# Side-chain changes in a helical minibinder against a sigma-70 family factor

The surface covered by this binder is almost entirely helical and mixes hydrophobic side chains with charged ones. It belongs to a sigma-70 family RNA polymerase sigma factor from Thermoanaerobacteraceae, possibly a single domain of the full protein.

Target sequence: MVNILDEAVIKEILKSMIIEQFKNGGLVLELTKRDIEKFKHCLALIKDASIPANEKHEATIFVKGMNDALKRLHEMTGEREFAIFYNYCIEGKTRNEIADALNIDISTVARNKEKALKKLSIILYPEINITNMM

The starting binder has 77 residues in three helices: SKLEEKLERVADSIYEILKELREYGLEDISDELKKFVDNIVEYAKKQGSFAVMRALEFLKAMKEQLEIVLRILKENS

Predicted starting complex, target first:
Amino acid sequence: MVNILDEAVIKEILKSMIIEQFKNGGLVLELTKRDIEKFKHCLALIKDASIPANEKHEATIFVKGMNDALKRLHEMTGEREFAIFYNYCIEGKTRNEIADALNIDISTVARNKEKALKKLSIILYPEINITNMM
Amino acid sequence: SKLEEKLERVADSIYEILKELREYGLEDISDELKKFVDNIVEYAKKQGSFAVMRALEFLKAMKEQLEIVLRILKENS
């Protein structure tokens, strides 16, 4: 990298980053991954009798919303794509375990998981897609 | 609601960062982002608690990234 960058070039790089992250799905994809981990955590939290009811209330709302989103994802994908996604992201199976169970290439597992994850990000963050900047 | 209040407070923090971005010559994108944030907040509040939760996480992360943008501009001006 050159030691000094033109201020105009820096501004263009920052504008491109803003567009990629906020409008083209970079940020929502990362947040979708976090939402999946939160979903698993909230499922455990609901079952824990020592947790106060108000903490379970928010977790219950989140779990219900995530289940609705997963149902919509299932409807949008084929059975194989959804099964790959669910076994990988929710049940925590490895790429090898999924590839062996379905008799497919590891690369196919990776591609299908990413496709489903992208679709889920659109389902989870519809306000971002509806609010697109013109 | 308490979630909606949190959402509005994060949005206000973003609006303050956008004011500073305008001073560095990023007026057009700052104005676009303000409308973007306004629409996210309005839409989420109409949809209910799950949508507000997701919008809040988005705006928190957006704020963090905009703080980085602003720091870079200050260090290179």

All structures and outcomes here come from computation, and none has been checked by experiment. Every change is made in the binder, and each mutant is compared with the baseline, the best design up to that point.

## 1. Positions 39, 43 and 49

The first mutant has histidine in place of Asn39 and lysine in place of Tyr43 in helix 2, and leucine in place of Ser49 in helix 3. The original residues touch target Thr131, Glu127 with Ile130, and Ile61, respectively. Introduced together, these changes are neutral for predicted binding.

His39 hydrogen-bonds to target Glu127, Lys43 touches the same glutamate, and Leu49 stays against Ile61. The new bond may only offset the lost contacts. The baseline stands.

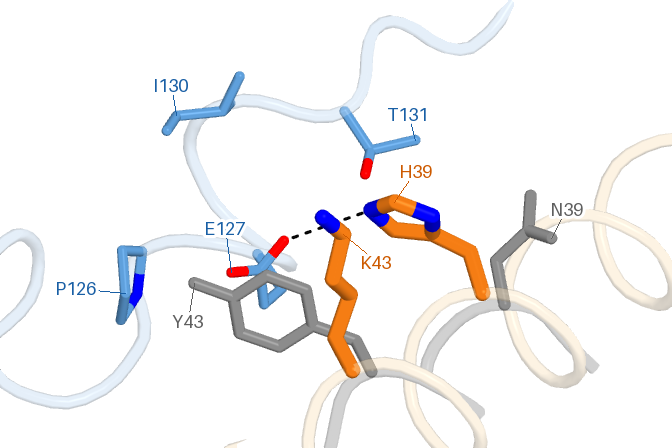
Lysine in place of Tyr43 and histidine in place of Asn39, with target Pro126, Glu127, Ile130 and Thr131; old side chains are gray, new ones orange and target residues blue. The close-ups each come from a single predicted structure, whose polar contacts are dashed; the text counts only contacts that most of the models share.

## 2. Positions 50, 62 and 66

Helix 3 receives methionine in place of Phe50, arginine in place of Met62 and methionine in place of Leu66. Phe50 lies against target Phe62, Gly65, Met66 and Leu124; the other two meet target Phe22, and Leu66 also Ile18. What follows for predicted binding is severe impairment.

No reliable complex emerges, and the mutant is dropped. Burying arginine's charge against a hydrophobic surface is a plausible cause, though it is not tested alone.

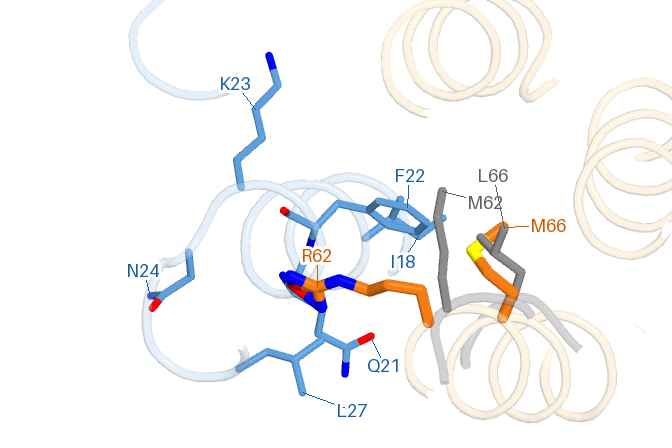
Arginine in place of Met62 and methionine in place of Leu66, with target residues including Ile18, Phe22 and Leu27.

## 3. Positions 26 and 32

Methionine goes in place of Leu26, a loop residue touching target Lys11 and Lys15, and alanine in place of Glu32, which grazes target Lys23 and Met134 from helix 2. The pair has essentially no effect on the modelled interaction.

Met26 keeps only Lys15, and Ala32 makes no lasting contact, suggesting that the lost contacts contribute little. Neither change is kept.

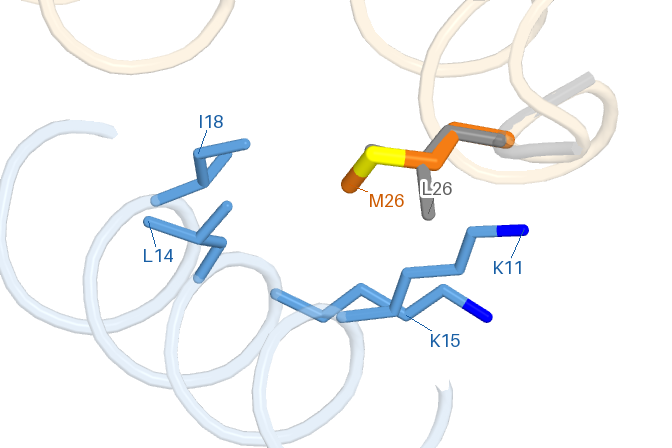
Methionine in place of Leu26, with target Lys11, Leu14, Lys15 and Ile18.

## 4. Positions 50 and 53

This mutant has methionine in place of Phe50 and tyrosine in place of Met53. Both original residues contact target Phe62, and Met53 also reaches Glu58 and Ile61. The changes leave predicted affinity about the same.

Neither new residue engages the target consistently. Instead, binder Glu57 forms a salt bridge with target Arg34, and binder Ala51 meets target Glu127. A shifted pose may compensate for the losses. The baseline is retained.

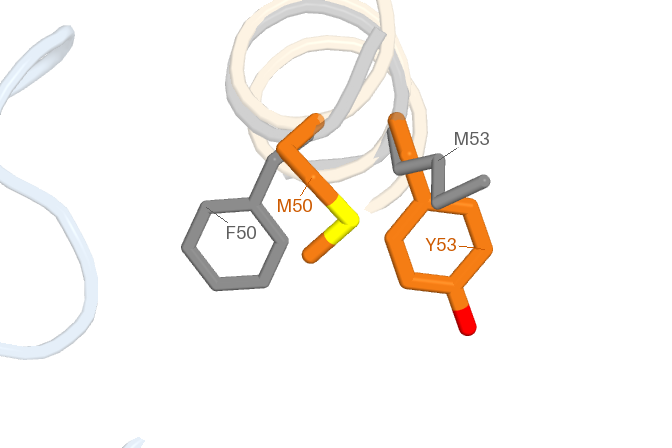
Methionine in place of Phe50 and tyrosine in place of Met53, with the old binder overlaid on the new pose and no target residue near enough to draw.

## 5. Positions 3 and 65

Arginine goes in place of Leu3, which has no regular target contact in helix 1, and isoleucine in place of Gln65, which hydrogen-bonds to target Gln21 and touches Phe22 from helix 3. Following these changes, the target is expected to be bound better than by the baseline.

Arg3 forms a salt bridge with target Glu58. Ile65 gives up the hydrogen bond but lies against target Gln21, Phe22 and now Leu27, a largely nonpolar setting. Either change could explain the gain, and both enter the baseline.

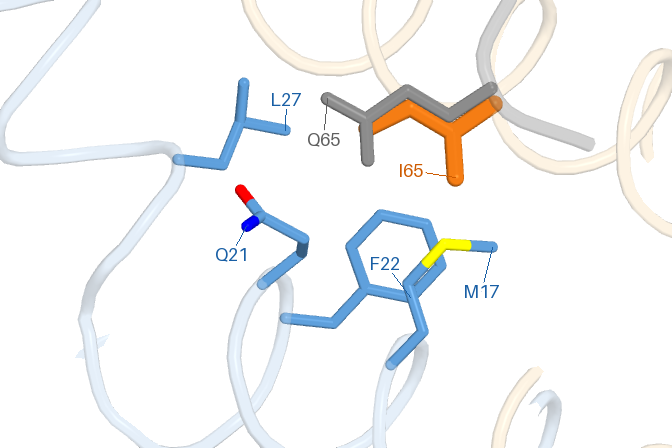
Isoleucine in place of Gln65, with target Met17, Gln21, Phe22 and Leu27.

## 6. Positions 43 and 49

Phenylalanine goes in place of Tyr43, now resting on target Pro126 and Glu127, and alanine in place of Ser49, which only brushes target Ile61. In this binder, the pair is neutral for computed binding.

Phe43 keeps the same partners and Ala49 settles against Ile61, so neither hydroxyl appears important. The baseline stays as it is.

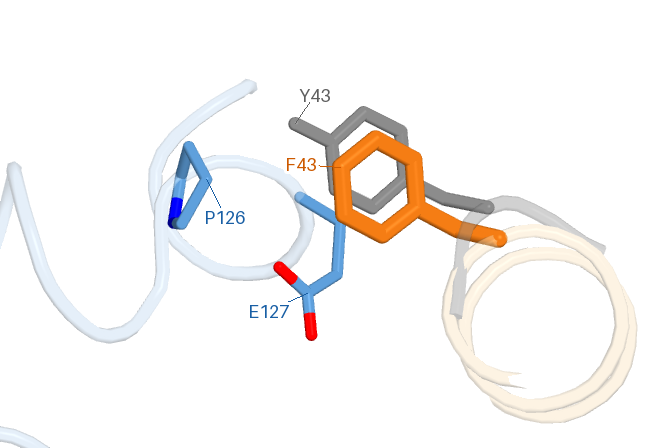
Phenylalanine in place of Tyr43, with target Pro126 and Glu127.

## 7. Positions 43 and 55

Phenylalanine in place of Tyr43 is now paired with aspartate in place of Ala55, a helix 3 residue at the fringe of target Glu127. The predicted result is enhanced binding.

Phe43 again covers target Pro126 and Glu127, and binder Met53 regains contact with target Glu58, both as in mutant 6. That comparison points toward Asp55, although Ser49 also differs. The contacts do not explain the gain, since Asp55 puts a negative charge near Glu127. Both changes are carried forward.

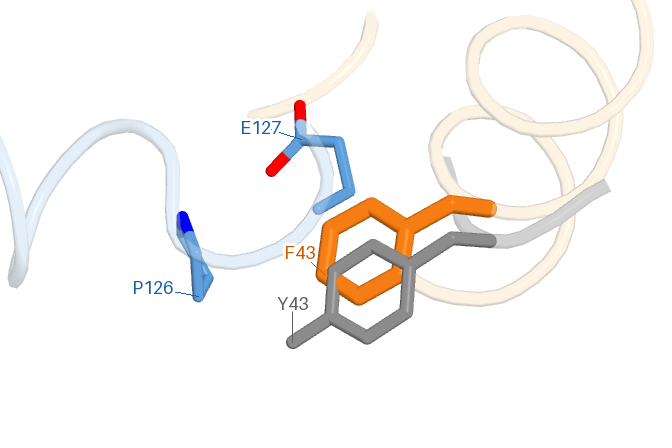
Phenylalanine in place of Tyr43, shown with target Pro126 and Glu127.

## 8. Positions 49 and 55

Glutamate goes in place of Ser49, beside target Ile61, and serine in place of Asp55, near target Glu127. The combination is unfavorable for the modelled interaction.

Ser55 replaces the like-charge pairing with a hydrogen bond to Glu127, and Glu49 still touches Ile61, but binder Met53 loses target Phe62. A charge beside the hydrophobic patch may be costly, or Asp55 may help in a way the contacts miss. Neither change is adopted.

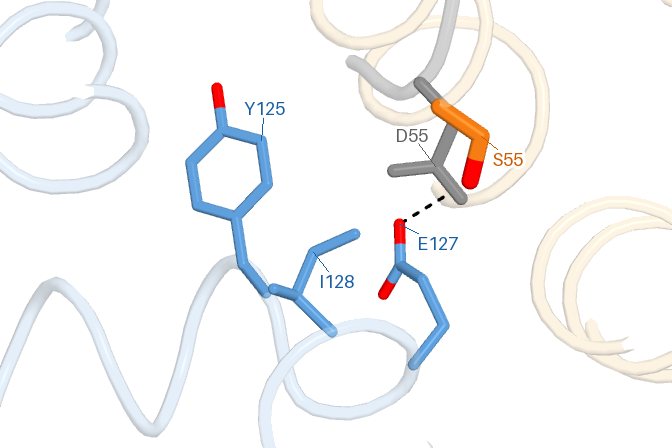
Serine in place of Asp55, with target Tyr125, Glu127 and Ile128.

## 9. Positions 40, 50 and 66

The changes are valine in place of Ile40, methionine in place of Phe50 and isoleucine in place of Leu66. The old residues contact target Ile128, the patch around Phe62, and Ile18 with Phe22, respectively. Together, the changes lower predicted affinity sharply.

Val40 keeps Ile128, but Met50 only skims its patch, Ile66 loses Ile18, and binder Arg3 loses its salt bridge. Since Met50 is tolerated in mutant 4, the branched Ile66 may share or bear the blame. The mutant is discarded.

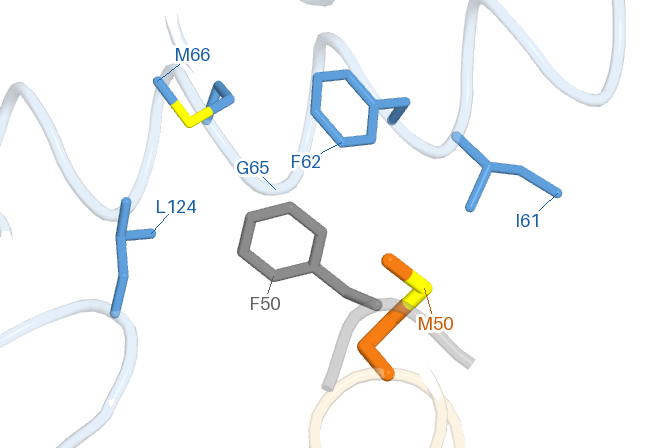
Methionine in place of Phe50, with target Ile61, Phe62, Gly65, Met66 and Leu124.

## 10. Positions 26, 36 and 57

This mutant has arginine in place of Leu26, alanine in place of Phe36 and histidine in place of Glu57. Leu26 touches target Lys15, Phe36 spans target Phe22 and Ile128 from helix 2, and Glu57 grazes target Leu31. The target is then predicted to be bound far worse than by the baseline.

Arg26 hydrogen-bonds to the backbone of target Lys11, His57 meets target Lys38, and Ala36 loses contact. Binder Leu33 also leaves target Ile18. Lost packing and added positive charge near lysines may both contribute. Nothing is kept.

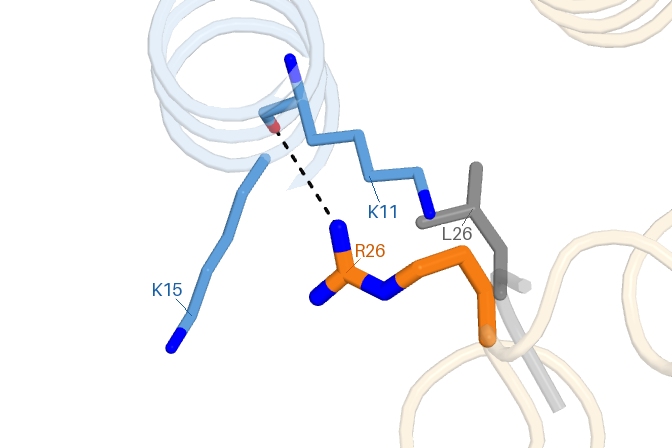
Arginine in place of Leu26, with target Lys11 and Lys15.

## 11. Positions 53 and 61

Tyrosine goes in place of Met53, which touches target Glu58, Ile61 and Phe62, and tryptophan in place of Ala61, which faces target Leu27. Introduced into this binder, they are a major setback for predicted binding.

Tyr53 hydrogen-bonds to target Lys38 and keeps Phe62, while Trp61 spreads across target Leu27, Glu30, Leu31 and Arg34. Binder Ile65, however, loses Leu27. The bulky indole may hold the helix away despite its added contacts. The baseline stands.

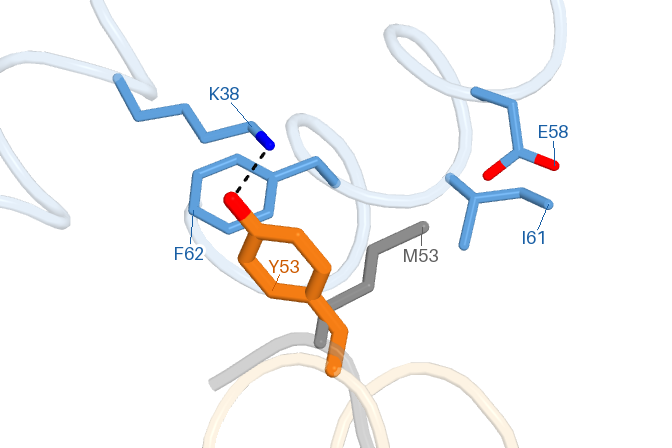
Tyrosine in place of Met53, with target Lys38, Glu58, Ile61 and Phe62.

## 12. Positions 43, 61 and 66

The binder receives leucine in place of Phe43, glutamine in place of Ala61 and isoleucine in place of Leu66. The old residues touch target Pro126 with Glu127, Leu27, and Ile18 with Phe22, respectively. What follows is a large impairment of modelled binding.

Leu43 loses Pro126, Gln61 brings a larger, polar group against Leu27, and Ile66 again loses Ile18. A salt bridge between binder Arg54 and target Glu127 apparently cannot offset the poorer fit. The mutant is set aside.

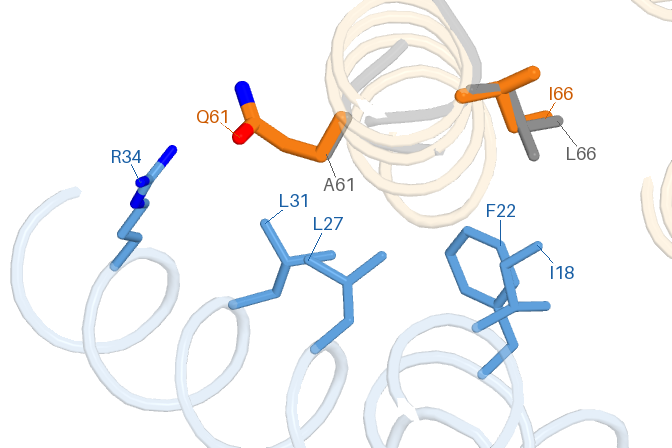
Glutamine in place of Ala61 and isoleucine in place of Leu66, with target Ile18, Phe22, Leu27, Leu31 and Arg34.

## 13. Positions 36 and 43

Aspartate goes in place of Phe36, against target Phe22 and Ile128, and histidine in place of Phe43, against target Pro126 and Glu127. The pair has no clear effect on the predicted interaction.

Asp36 forms a salt bridge with target Lys23, and His43 hydrogen-bonds to Glu127. Polar contacts can seemingly replace aromatic packing here, so the loss of Phe36 need not explain mutant 10. The baseline is unchanged.

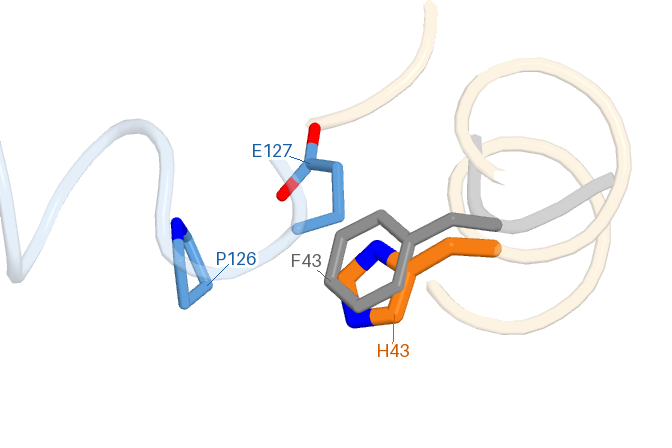
Histidine in place of Phe43, with target Pro126 and Glu127.

## 14. Positions 62 and 66

This mutant has leucine in place of Met62 and phenylalanine in place of Leu66. Both original residues meet target Phe22, and Leu66 also Ile18. The changes greatly lower computed affinity.

Leu62 keeps Phe22, but Phe66 only brushes Ile18. Binder Ala61 loses target Leu27, and binder Ile65 loses Phe22. Both replacements are hydrophobic, so shape probably matters here as well. Neither is retained.

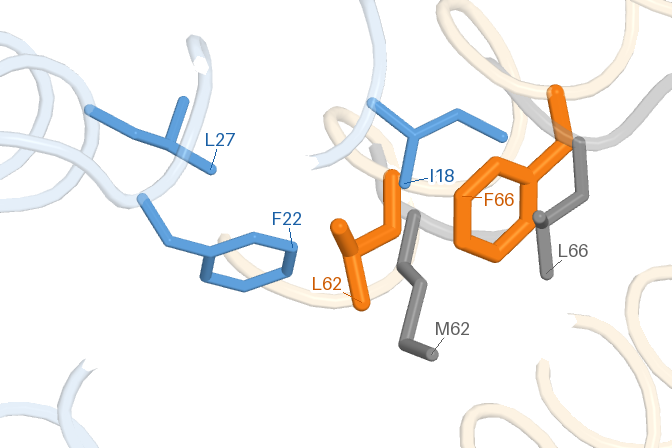
Leucine in place of Met62 and phenylalanine in place of Leu66, with target Ile18, Phe22 and Leu27.

## 15. Positions 32, 58 and 62

The changes are asparagine in place of Glu32, serine in place of Phe58 and glutamate in place of Met62. Glu32 now forms a salt bridge with target Lys23, Phe58 sits among target Leu27, Val28, Leu31 and Ile128, and Met62 touches target Phe22. Afterward, the target is expected to be bound much worse than by the baseline.

The complex can no longer be modelled with confidence. Removing the ring and adding a charge probably disrupts the hydrophobic center of the interface. The mutant is dropped.

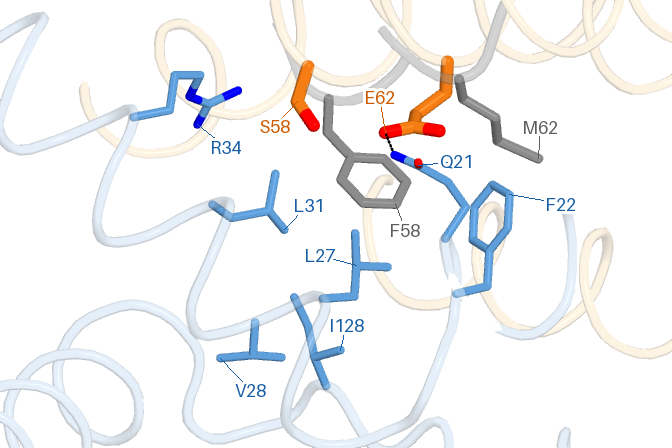
Serine in place of Phe58 and glutamate in place of Met62, with target residues including Phe22, Leu27, Val28, Leu31 and Ile128.

## 16. Positions 11, 47 and 58

Glycine goes in place of Ala11 in helix 1, asparagine in place of Gln47 in helix 2, and tyrosine in place of Phe58. Of the old residues, only Phe58 consistently meets the target, in the pocket just described. The set is an improvement for predicted binding.

Tyr58 keeps target Leu27, Val28 and Ile128 but not Leu31, and binder Asn39 gains a hydrogen bond to the backbone of target Glu127. Gly11 and Asn47 make no lasting contact. A subtle repositioning may be responsible, though no single change can be credited. All three join the baseline.

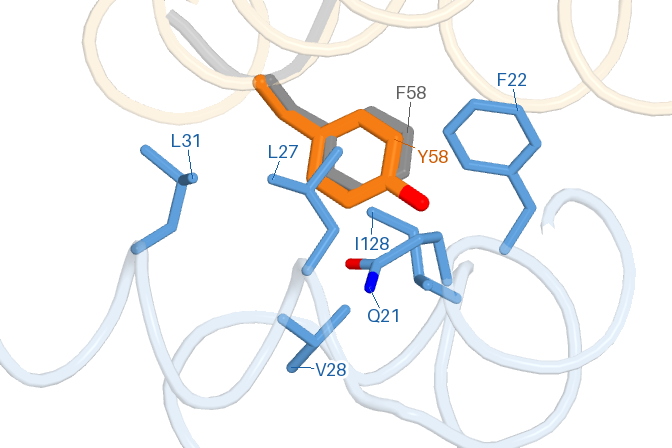
Tyrosine in place of Phe58, with target Gln21, Phe22, Leu27, Val28, Leu31 and Ile128.

## 17. Positions 24 and 38

Leucine goes in place of Tyr24, whose backbone hydrogen-bonds to target Lys11 from helix 1, and lysine in place of Asp38, a helix 2 residue without a regular target partner. No net effect on binding is predicted.

Leu24 keeps the bond, which does not require a particular side chain, and Lys38 of the binder stays clear of the target. The baseline holds.

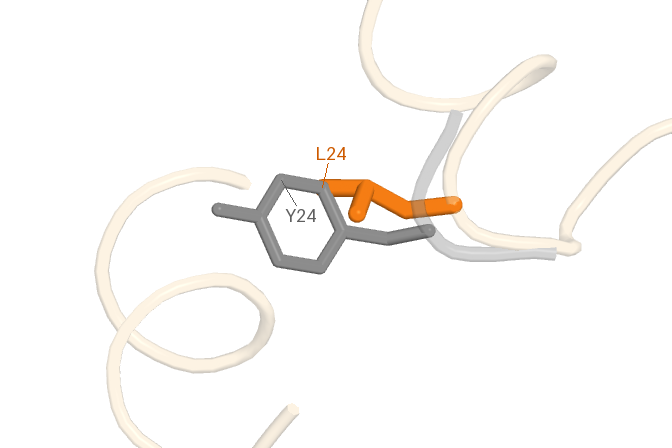
Leucine in place of Tyr24, with no target residue near enough to draw.

## 18. Positions 40 and 43

Valine goes in place of Ile40, against target Ile128, and tyrosine in place of Phe43, against target Pro126 and Glu127. The pair is neither favorable nor unfavorable for the modelled interaction.

The shorter Val40 hardly reaches Ile128, and Tyr43 keeps only Glu127, so these contacts seem dispensable. Neither change is kept.

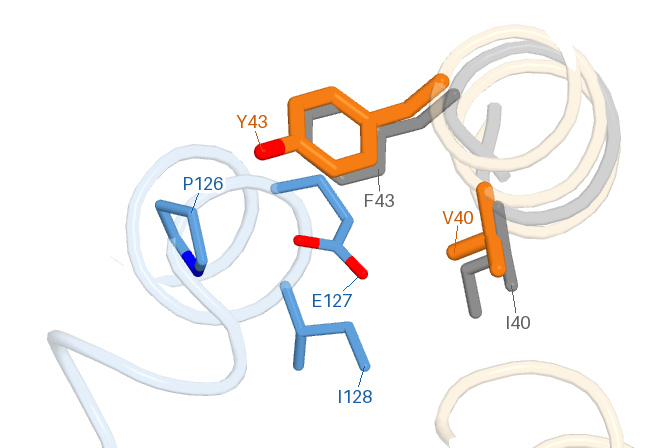
Tyrosine in place of Phe43 and valine in place of Ile40, with target Pro126, Glu127 and Ile128.

## The final design and what the target favors

The best design overall is mutant 16, carrying Arg3, Gly11, Phe43, Asn47, Asp55, Tyr58 and Ile65. It is predicted to bind far better than the starting binder, with a confidently modelled interface.

Final sequence: SKREEKLERVGDSIYEILKELREYGLEDISDELKKFVDNIVEFAKKNGSFAVMRDLEYLKAMKEILEIVLRILKENS

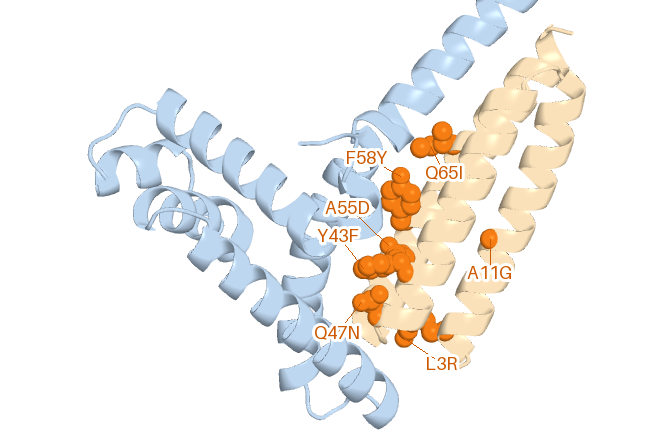
The whole final complex, with the target in pale blue, the binder in pale orange and side chains that differ from the start as orange spheres.

The predictions favor an interface carried by helix 3, closely fitted to target Ile18, Phe22, Leu27, Val28 and Ile128. On the binder, this means an aromatic ring at 58, a small residue at 61, methionine at 62, isoleucine at 65 and leucine at 66. Every mutant altering 61, 62 or 66 fares far worse in the models, although none alters one of them alone. Binder Phe50 and Met53 cover the patch around target Phe62, and replacing them brings no predicted gain.

At the edges, the favored design has binder Arg3 opposite target Glu58 and keeps binder Asp55 despite its like-charged neighbor. Binder positions 24, 40 and 43 tolerate variation, and 36 can be polar when it finds a partner. The predictions argue against charge at 62, bulk at 61 and reshaping 66, and against assuming that an extra hydrogen bond or a broader contact improves binding.